User: The target is the eukaryotic G10 protein: MVKQFTNVPIPQGWDQIKDELEKYNEMMREAENSSTKGKKKNEYLWPIYRINHLRSRFIYTKYYLDKEISRDLYEYCLDHGYADKDLIAKWKKQGYEYLCCINCISTSNTNYGTTCICRVPRDQLQDDGEDIECINCGCNGCST

The starting minibinder is: MSPEERKEMLKKAAELLKIAEKLKNEKLTKKERDVVYLIIYDIKNMMKTDDEADIEEFREANIKRAEFLKKEVSSEEQKELLQQILDILNQ

Predicted complex (target, then binder):
């Protein structure tokens, strides 16, 4: 159950990050309401996955890399949907530090076996002029 | 993991890479080749970490990838290489 029905005290440091997070939430609302006309089915979901990645990366960087926000503020962001806990957990795994979304490593995706093309390192691809395009977010690769 | 266990894992990973490189040089569809690249990528990731849980996850993912490929590839040589990969991963 999300704690959205209580006056949960806002942790110290919220003012430092709130404008950026509110920008991402507005972008998410716009993406969720946008028209699908003229888009392939997978392409109308691309902004949702991209925004989820961007806001999660912002919080991940602030907490794990820069150490600029407290654990209480970090947990608050996870509890209120400002960052994707599962995605952040994967970023701590060798070779997955920039994973674009969880669906790209889903074992239930039969079209890609267990993985998406965006997980293939670019230096491993054949020189046939083919570009990487993630089915979920449209990125050009997220492996190192 | 113990130094002996790590040494044994690295020997298996080196053999897996040798087999996977042979498979990469086969005539594969794009989809098949992409999965072979992912097998190679996670073998290399196994070699770069001491985290036993992550190593097990890489191993399990590669078992699923090799099983998938074995159903998809067209030649008996390709299936044989994939079975060699599976045999090592299941040791």
């Amino acid at each position: 159950m999300v704690k959205q029905f209580t006056n949960v005290p806002i942790p110290q440091g919220w003012d430092q990050i709130k404008d950026e997070l509110e920008k991402y939430n507005e972008m998410m609302r716009e993406a969720e309401n946008s028209s699908t006309k003229g888009k392939k089915k997978n392409e109308y979901l691309w902004p949702i996955y991209r925004i989820n990645h961007l806001r999660s990366r912002f919080i991940y960087t602030k907490y794990y890399l820069d150490k600029e926000i407290s654990r209480d503020l970090y947990e608050y962001c996870l509890d209120h949907g400002y960052a994707d806990k599962d995605l952040i957990a994967k970023w701590k795994k060798q070779g997955y530090e920039y994973l674009c979304c969880i669906n790209c490593i889903s074992t239930s995706n039969t079209n890609y076996g267990t993985t998406c093309i965006c997980r293939v390192p670019r230096d491993q691809l054949q020189d046939d002029g083919e570009d990487i395009e993630c089915i979920n977010c449209g990125c050009n690769g997220c492996s190192t | 993991m113990s130094p002996e266990e790590r040494k044994e894992m690295l020997k298996k990973a080196a053999e897996l890479l040798k087999i996977a490189e042979k498979l990469k040089n086969e005539k594969l569809t794009k989809k098949e080749r992409d999965v072979v690249y992912l097998i190679i990528y996670d073998i290399k990731n196994m070699m770069k970490t001491d985290d036993e849980a992550d190593i097990e996850e890489f191993r399990e993912a590669n078992i699923k990838r090799a099983e998938f490929l074995k159903k998809e590839v067209s030649s008996e040589e390709q299936k044989e290489l994939l079975q060699q990969i599976l045999d090592i991963l299941n040791q």

All structures and binding changes here come from computational prediction, not measurement.

The first trial is D54N, in the binder's third helix, where D54 rests against the target's K93. Is the binder predicted to be weaker or stronger with this swap?

Model: Much stronger, in the prediction. N54 stays against K93 and adds a hydrogen bond to the backbone of the target's Q94, while the binder's D51 forms a salt bridge with K93. Unlike aspartate, asparagine can donate a hydrogen bond from its side chain, which may suit this target loop. D54N enters the parent sequence.

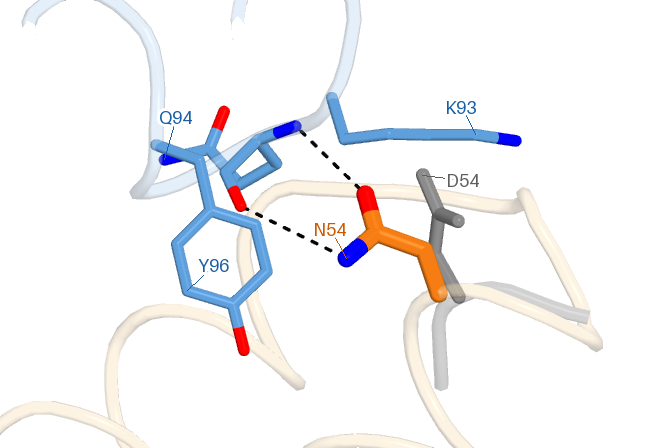
D54N beside target K93, Q94 and Y96, with the old side chain gray, the new one orange and target residues blue. The close-ups each come from a single predicted structure, whose polar contacts are dashed; the text follows the consensus of the predictions, so the two can differ.

User: In the binder's second helix, K30 forms a salt bridge with the target's E130. If we introduce K30A, should we expect an improvement?

Model: No, expect a decline. A30 has no lasting contact with the target. Alanine lacks both the reach and the charge of lysine, so losing the E130 pairing is the likely cost. The parent sequence keeps K30.

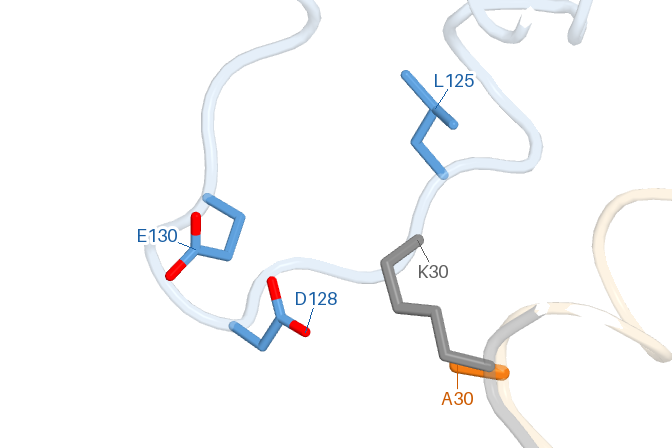
K30A with target L125, D128 and E130.

User: The binder's N54 touches target K93 and bonds to the Q94 backbone. Is predicted binding better after N54W, or not?

Model: Not better. It is predicted to be far worse. W54 keeps the backbone bond and lies against target K93, Q94 and Y96, but contacts change elsewhere. Some appear, while the binder's V35 loses target Y112 and its K64 loses target T107 and T114. The bulky ring may fit locally at the expense of how the whole binder sits. N54 stays.

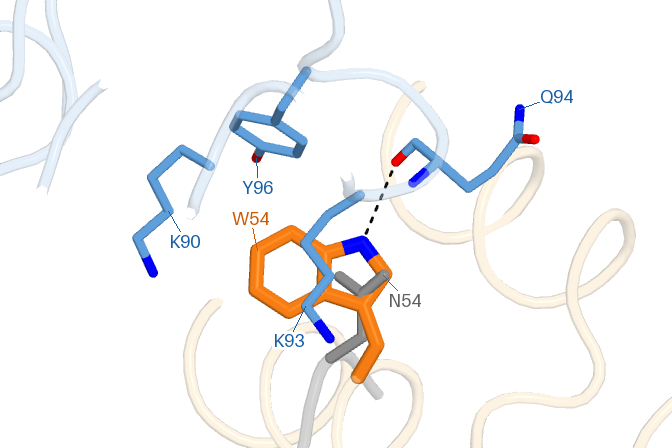
N54W among target K90, K93, Q94 and Y96.

User: On the second helix, L38 lies against target R119 and V120, and N45 touches and hydrogen-bonds to target Q94. Does the variant with L38Q and N45S lose predicted affinity?

Model: Yes, a great deal of predicted affinity is lost. The binder cannot be placed reliably, so there are no new contacts to interpret. Making position 38 polar or shortening position 45 could each be harmful, and this trial cannot separate them. Neither swap is kept.

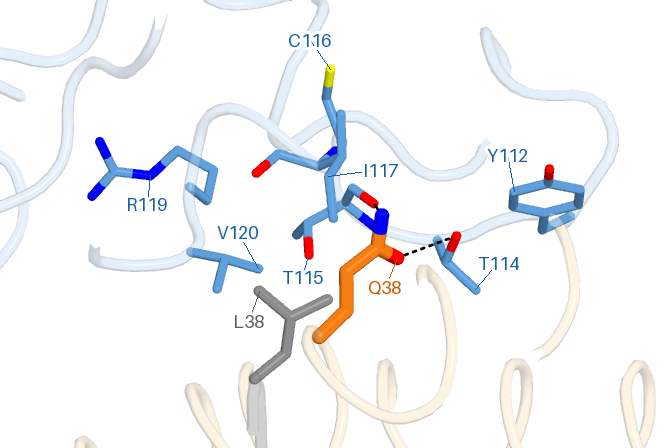
L38Q near target T115, R119 and V120.

User: What happens to binding with L38M and N45V, which replace the same leucine beside target R119 and V120 and the same asparagine at target Q94?

Model: It is predicted to fall sharply, again with no trustworthy bound arrangement. Methionine is hydrophobic but more flexible than leucine, and valine's side chain cannot hydrogen-bond. Either could contribute, and the parent sequence takes neither.

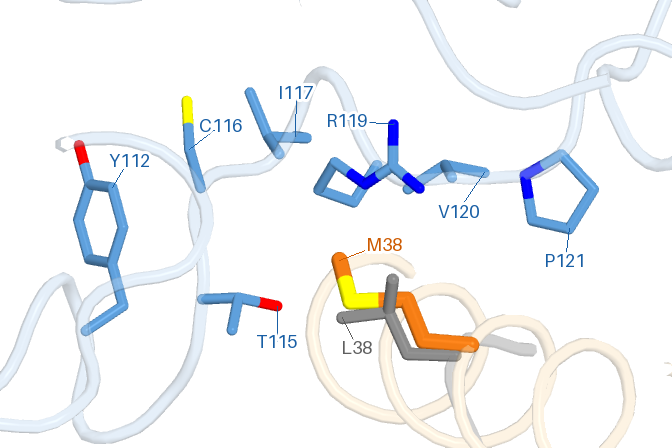
L38M near target I117, R119 and V120.

User: N45S alone alters the contact with target Q94 and leaves the binder's L38 in place. Is the prediction weaker or stronger?

Model: Far weaker, and the prediction leaves the binder's placement uncertain. Serine is polar too, but probably too short to meet Q94 as asparagine does. This swap is enough for a large decline, so the effect of L38Q alone remains unknown. N45 stays.

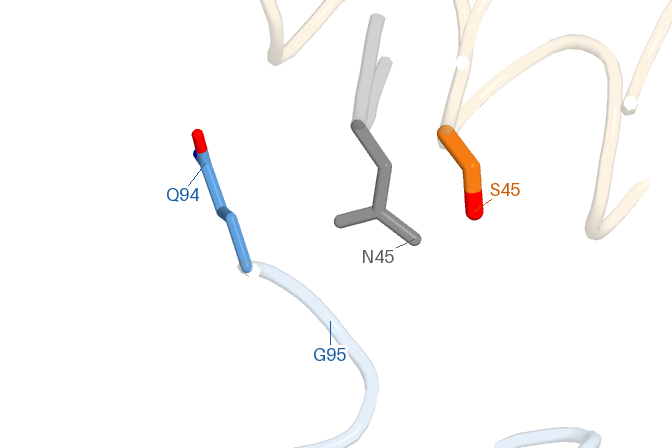
N45S beside target Q94 and G95.

User: Back at the binder's K30 and its salt bridge to target E130, should we expect K30N to improve things?

Model: No, expect binding to weaken. N30 only grazes E130, although the binder's D34 picks up a contact with target V120. A short, neutral amide apparently cannot stand in for lysine while that salt bridge is part of the interface. The swap is dropped.

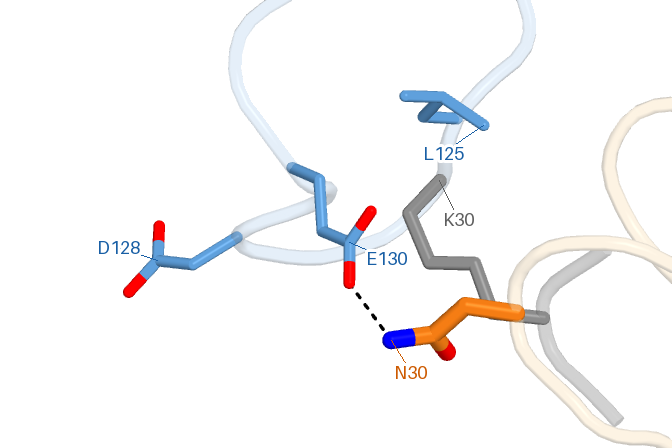
K30N with target L125, D128 and E130.

User: F58, on the third helix, sits against the target's Y96. Is modelled binding better after F58H, or not?

Model: Better, yes, as modelled. H58 keeps the Y96 contact and hydrogen-bonds to the backbone of target Q94. The binder's N45 and E57 gain contacts with target G95 and Y96 respectively, while its K30 stops resting on target E130. Histidine probably helps by combining a flat ring with nitrogens that can bond to the loop. F58H joins D54N in the parent sequence.

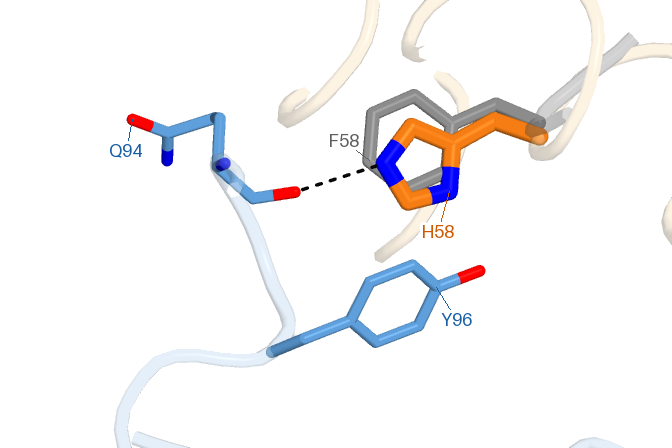
F58H beside target Q94 and Y96.

User: Next door, the binder's E57 makes a salt bridge with target K90 and touches Y96. Is the E57H variant expected to lose affinity?

Model: Yes, a large loss is expected. The binder shifts, leaving H57 only brushing target T107 and T114. Its K30 and Y37 find new contacts, but its L38 comes away from target R119 and V120. The charge pairing with K90 likely helps hold the binder in register, which a mostly neutral histidine would do poorly. E57 stays.

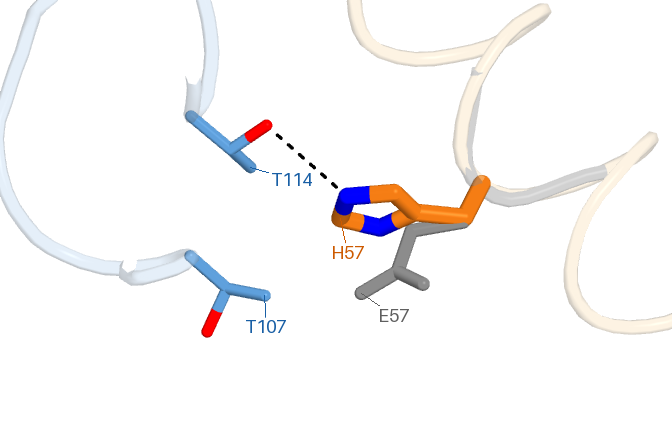
E57H with target T107 and T114, the old binder overlaid on the new pose.

User: Y41, on the second helix, bonds to the backbone of target G95 and touches P121 and S143. The binder's N45 bonds to target Q94 and touches G95. What happens to binding with Y41D and N45L together?

Model: It likely drops steeply, and the prediction gives no dependable placement. Losing the amide at 45 would fit the N45S result, but the new negative charge at 41 may also matter. Both swaps are discarded.

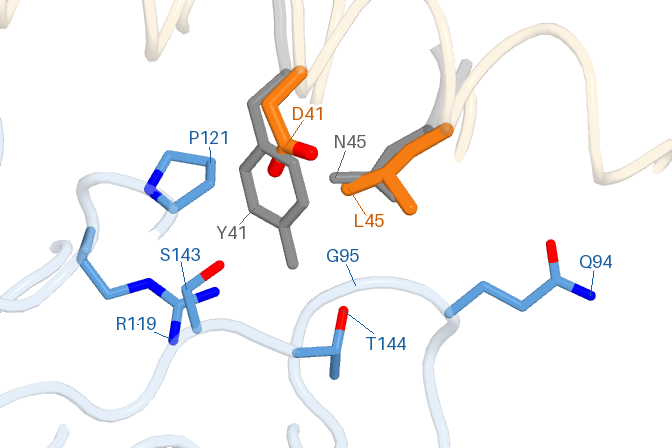
Y41D and N45L with target Q94, G95, P121 and S143.

User: On the third helix, A61 hardly reaches target T114, and R65 hydrogen-bonds to target T115. Weaker or stronger in the prediction: the binder with A61Q and R65N?

Model: Predicted to be stronger. Q61 nestles against target Y96, I105 and T115, bonding to Y96 and the I105 backbone. N65 touches target T114 and bonds to both the side chain and backbone of T115. The binder's K64 also gains bonds to the target backbone at S106 and N109. Filling the space beside alanine and meeting the threonines with a compact amide could both help, though neither swap is isolated. Both enter the parent sequence.

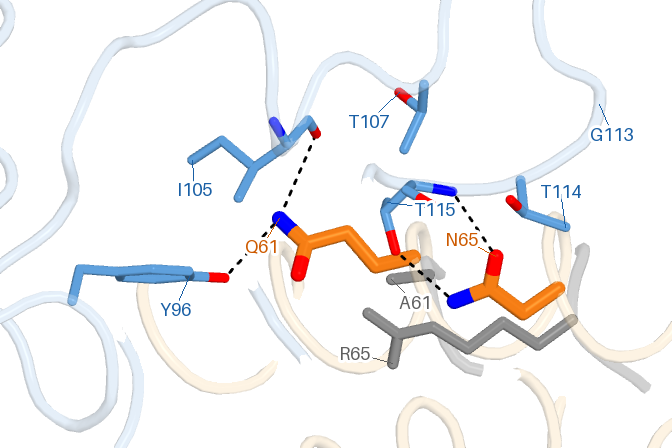
A61Q and R65N with target Y96, I105, T114 and T115.

User: The binder's Y41 now lies against target G95, P121 and S143, still bonded to the G95 backbone. If we introduce Y41R, should the binder improve?

Model: No, expect no meaningful change. R41 preserves those contacts and adds a hydrogen bond to S143, but it also presses close to the target's positively charged R119. Repulsion may offset the gain, or the position may simply be tolerant. Y41 stays.

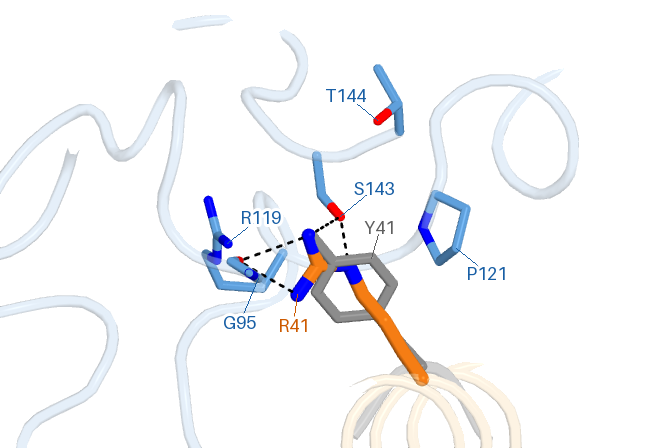
Y41R among target G95, R119, P121 and S143.

User: The binder's Q61 touches target Y96, I105 and T115, with hydrogen bonds to Y96 and the I105 backbone. Is predicted binding better after Q61L, or not?

Model: Not better; the prediction is about unchanged. L61 gives up the hydrogen bonds but touches the same residues. This suggests that filling the space matters more than polarity, with hydrophobic contact perhaps making up for the bonds. The parent sequence keeps Q61.

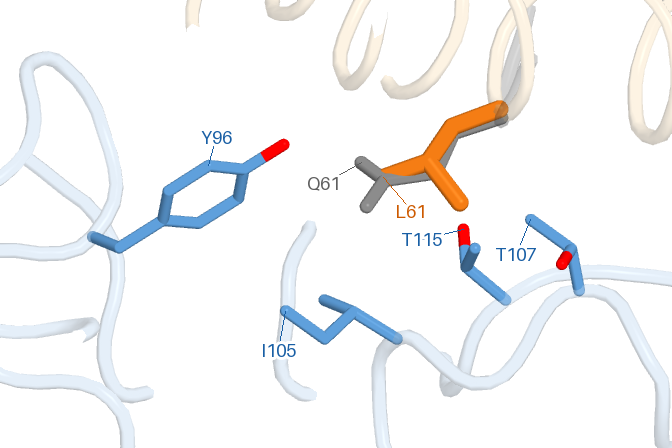
Q61L against target Y96, I105 and T115.

User: In the current parent sequence, K30 has no persistent target contact. Does the K30M variant lose predicted affinity?

Model: No, predicted affinity is preserved. M30 leans on target E130, with no clear benefit. Unlike in the K30A and K30N trials, there is no steady salt bridge to lose, which may explain the tolerance, as may methionine's longer reach. The swap is not carried forward.

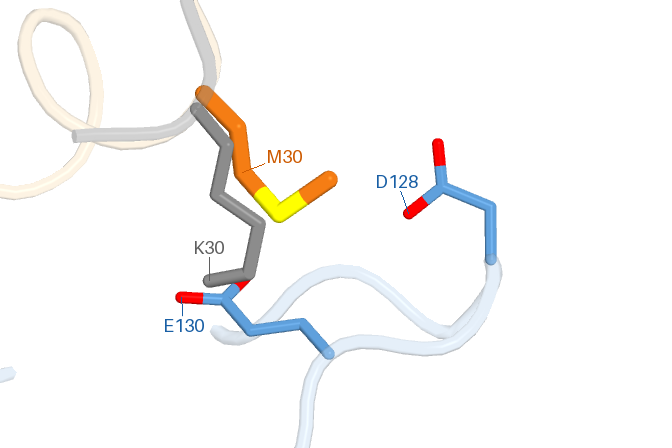
K30M near target D128 and E130.

User: The binder's L38 still sits against target R119 and V120. What happens to binding in the L38Y variant?

Model: It is expected to go down a long way. Y38 touches target T115 and V120 and bonds to the T115 backbone, but no longer meets R119. Despite some gains elsewhere, the binder's V35, Y41 and Q61 lose their packing with target T114, G95 and Y96 respectively. The larger ring probably disturbs the surrounding fit more than a new bond can repay. L38 stays.

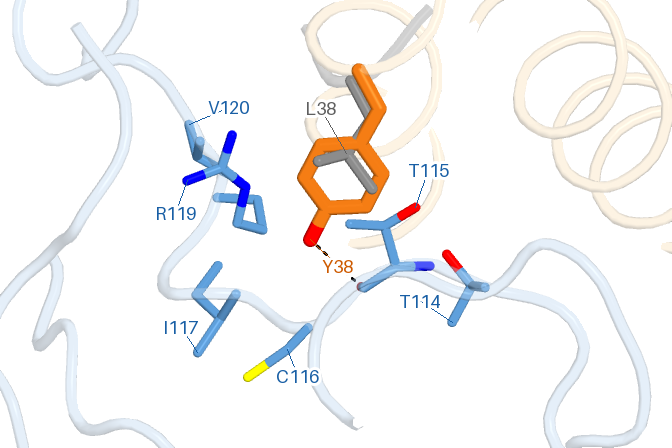
L38Y among target T114, T115, R119 and V120.

User: On the second helix, Y41 meets target G95, P121 and S143, and K48 touches target Q94. With Y41S and K48E, is the binder predicted to be weaker or stronger?

Model: Neither; predicted binding is about level. S41 retains only the P121 contact, E48 still touches Q94, and the binder's H58 loses a hydrogen bond to target Y96. Neither the ring at 41 nor the positive charge at 48 seems essential, although opposing effects could cancel. The parent sequence is unchanged.

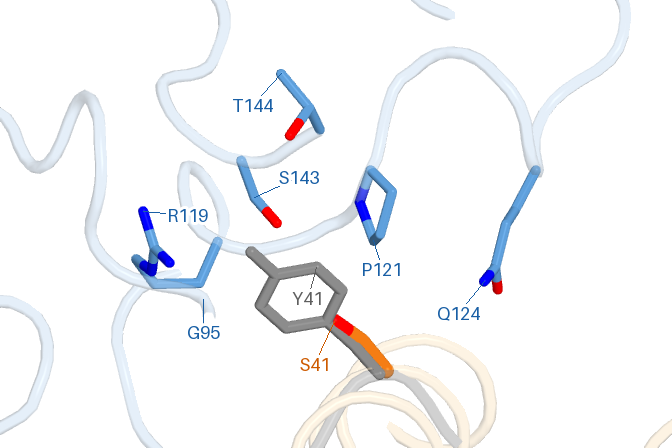
Y41S with target G95, P121 and S143.

User: D34, also on the second helix, only skims target V120. Should we expect D34E to improve the binder?

Model: No, expect much the same binding. E34 makes only glancing contact with target I117 and V120, and the binder's K64 loses its bond to the backbone of target N109. A longer acid presumably offers those hydrophobic side chains little. D34 stays.

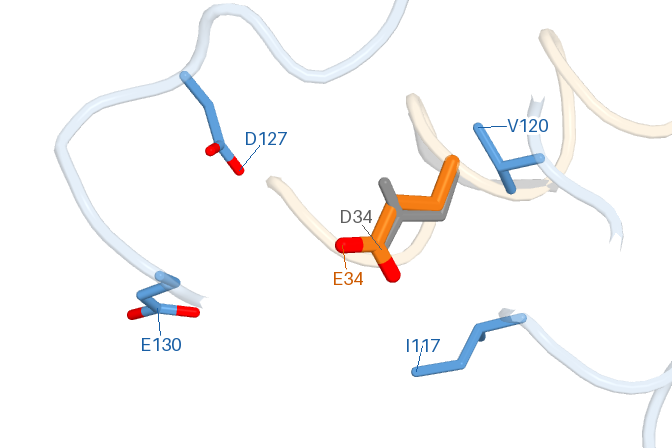
D34E near target I117 and V120.

User: Y41H replaces the binder tyrosine that bonds to the backbone of target G95 and touches P121 and S143. Is computed binding better, or not?

Model: Not better; it is computed to be essentially unchanged. H41 loses G95 but keeps P121 and S143, hydrogen-bonding to the latter. Every tolerated residue at 41 touches P121, so that contact may matter more than any particular hydrogen bond. Y41 is retained.

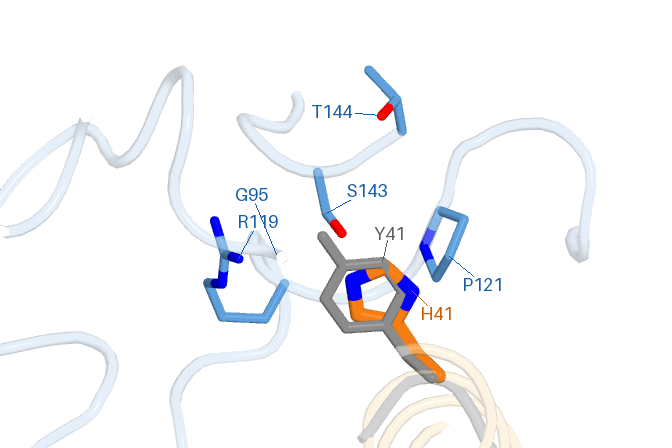
Y41H beside target G95, P121 and S143.

User: Which design comes out best overall?

Model: The one carrying D54N, F58H, A61Q and R65N, all on the third helix. It has a confidently modelled interface and is predicted to bind far better than the starting design.

Its sequence is: MSPEERKEMLKKAAELLKIAEKLKNEKLTKKERDVVYLIIYDIKNMMKTDDEANIEEHREQNIKNAEFLKKEVSSEEQKELLQQILDILNQ

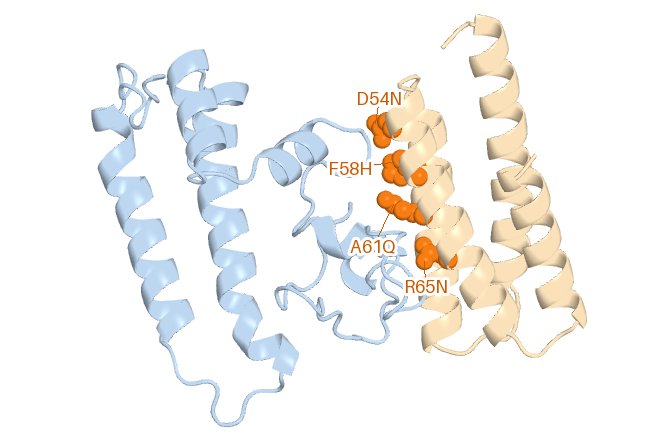
The whole final complex, with the target pale blue, the binder pale orange and side chains that differ from the start as orange spheres.

User: What does this target want from a binder?

Model: The predictions favor moderately sized hydrogen-bonding side chains along the target loop from K93 to Y96. The binder's N54 and H58 engage the backbone of target Q94, and its N45 also bonds to that residue. Acidic side chains meet the nearby lysines, with binder E57 paired to target K90 and binder D51 to target K93, though D51 is untested.

They also favor leucine at binder position 38, against target R119 and V120, and the combination of Q61 and N65, facing target Y96, I105, T114 and T115. Leucine serves about equally well at 61. Binder position 41 accepts varied side chains, 34 accepts either acid, and 48 tolerates glutamate, at least alongside Y41S. Lysine at 30 appears useful when it pairs with target E130.

The predictions argue against large aromatics at binder positions 38 and 54, shortening N45, and giving up the acid at 57. An added local contact is no reliable sign of improvement if the rest of the interface has to rearrange around it.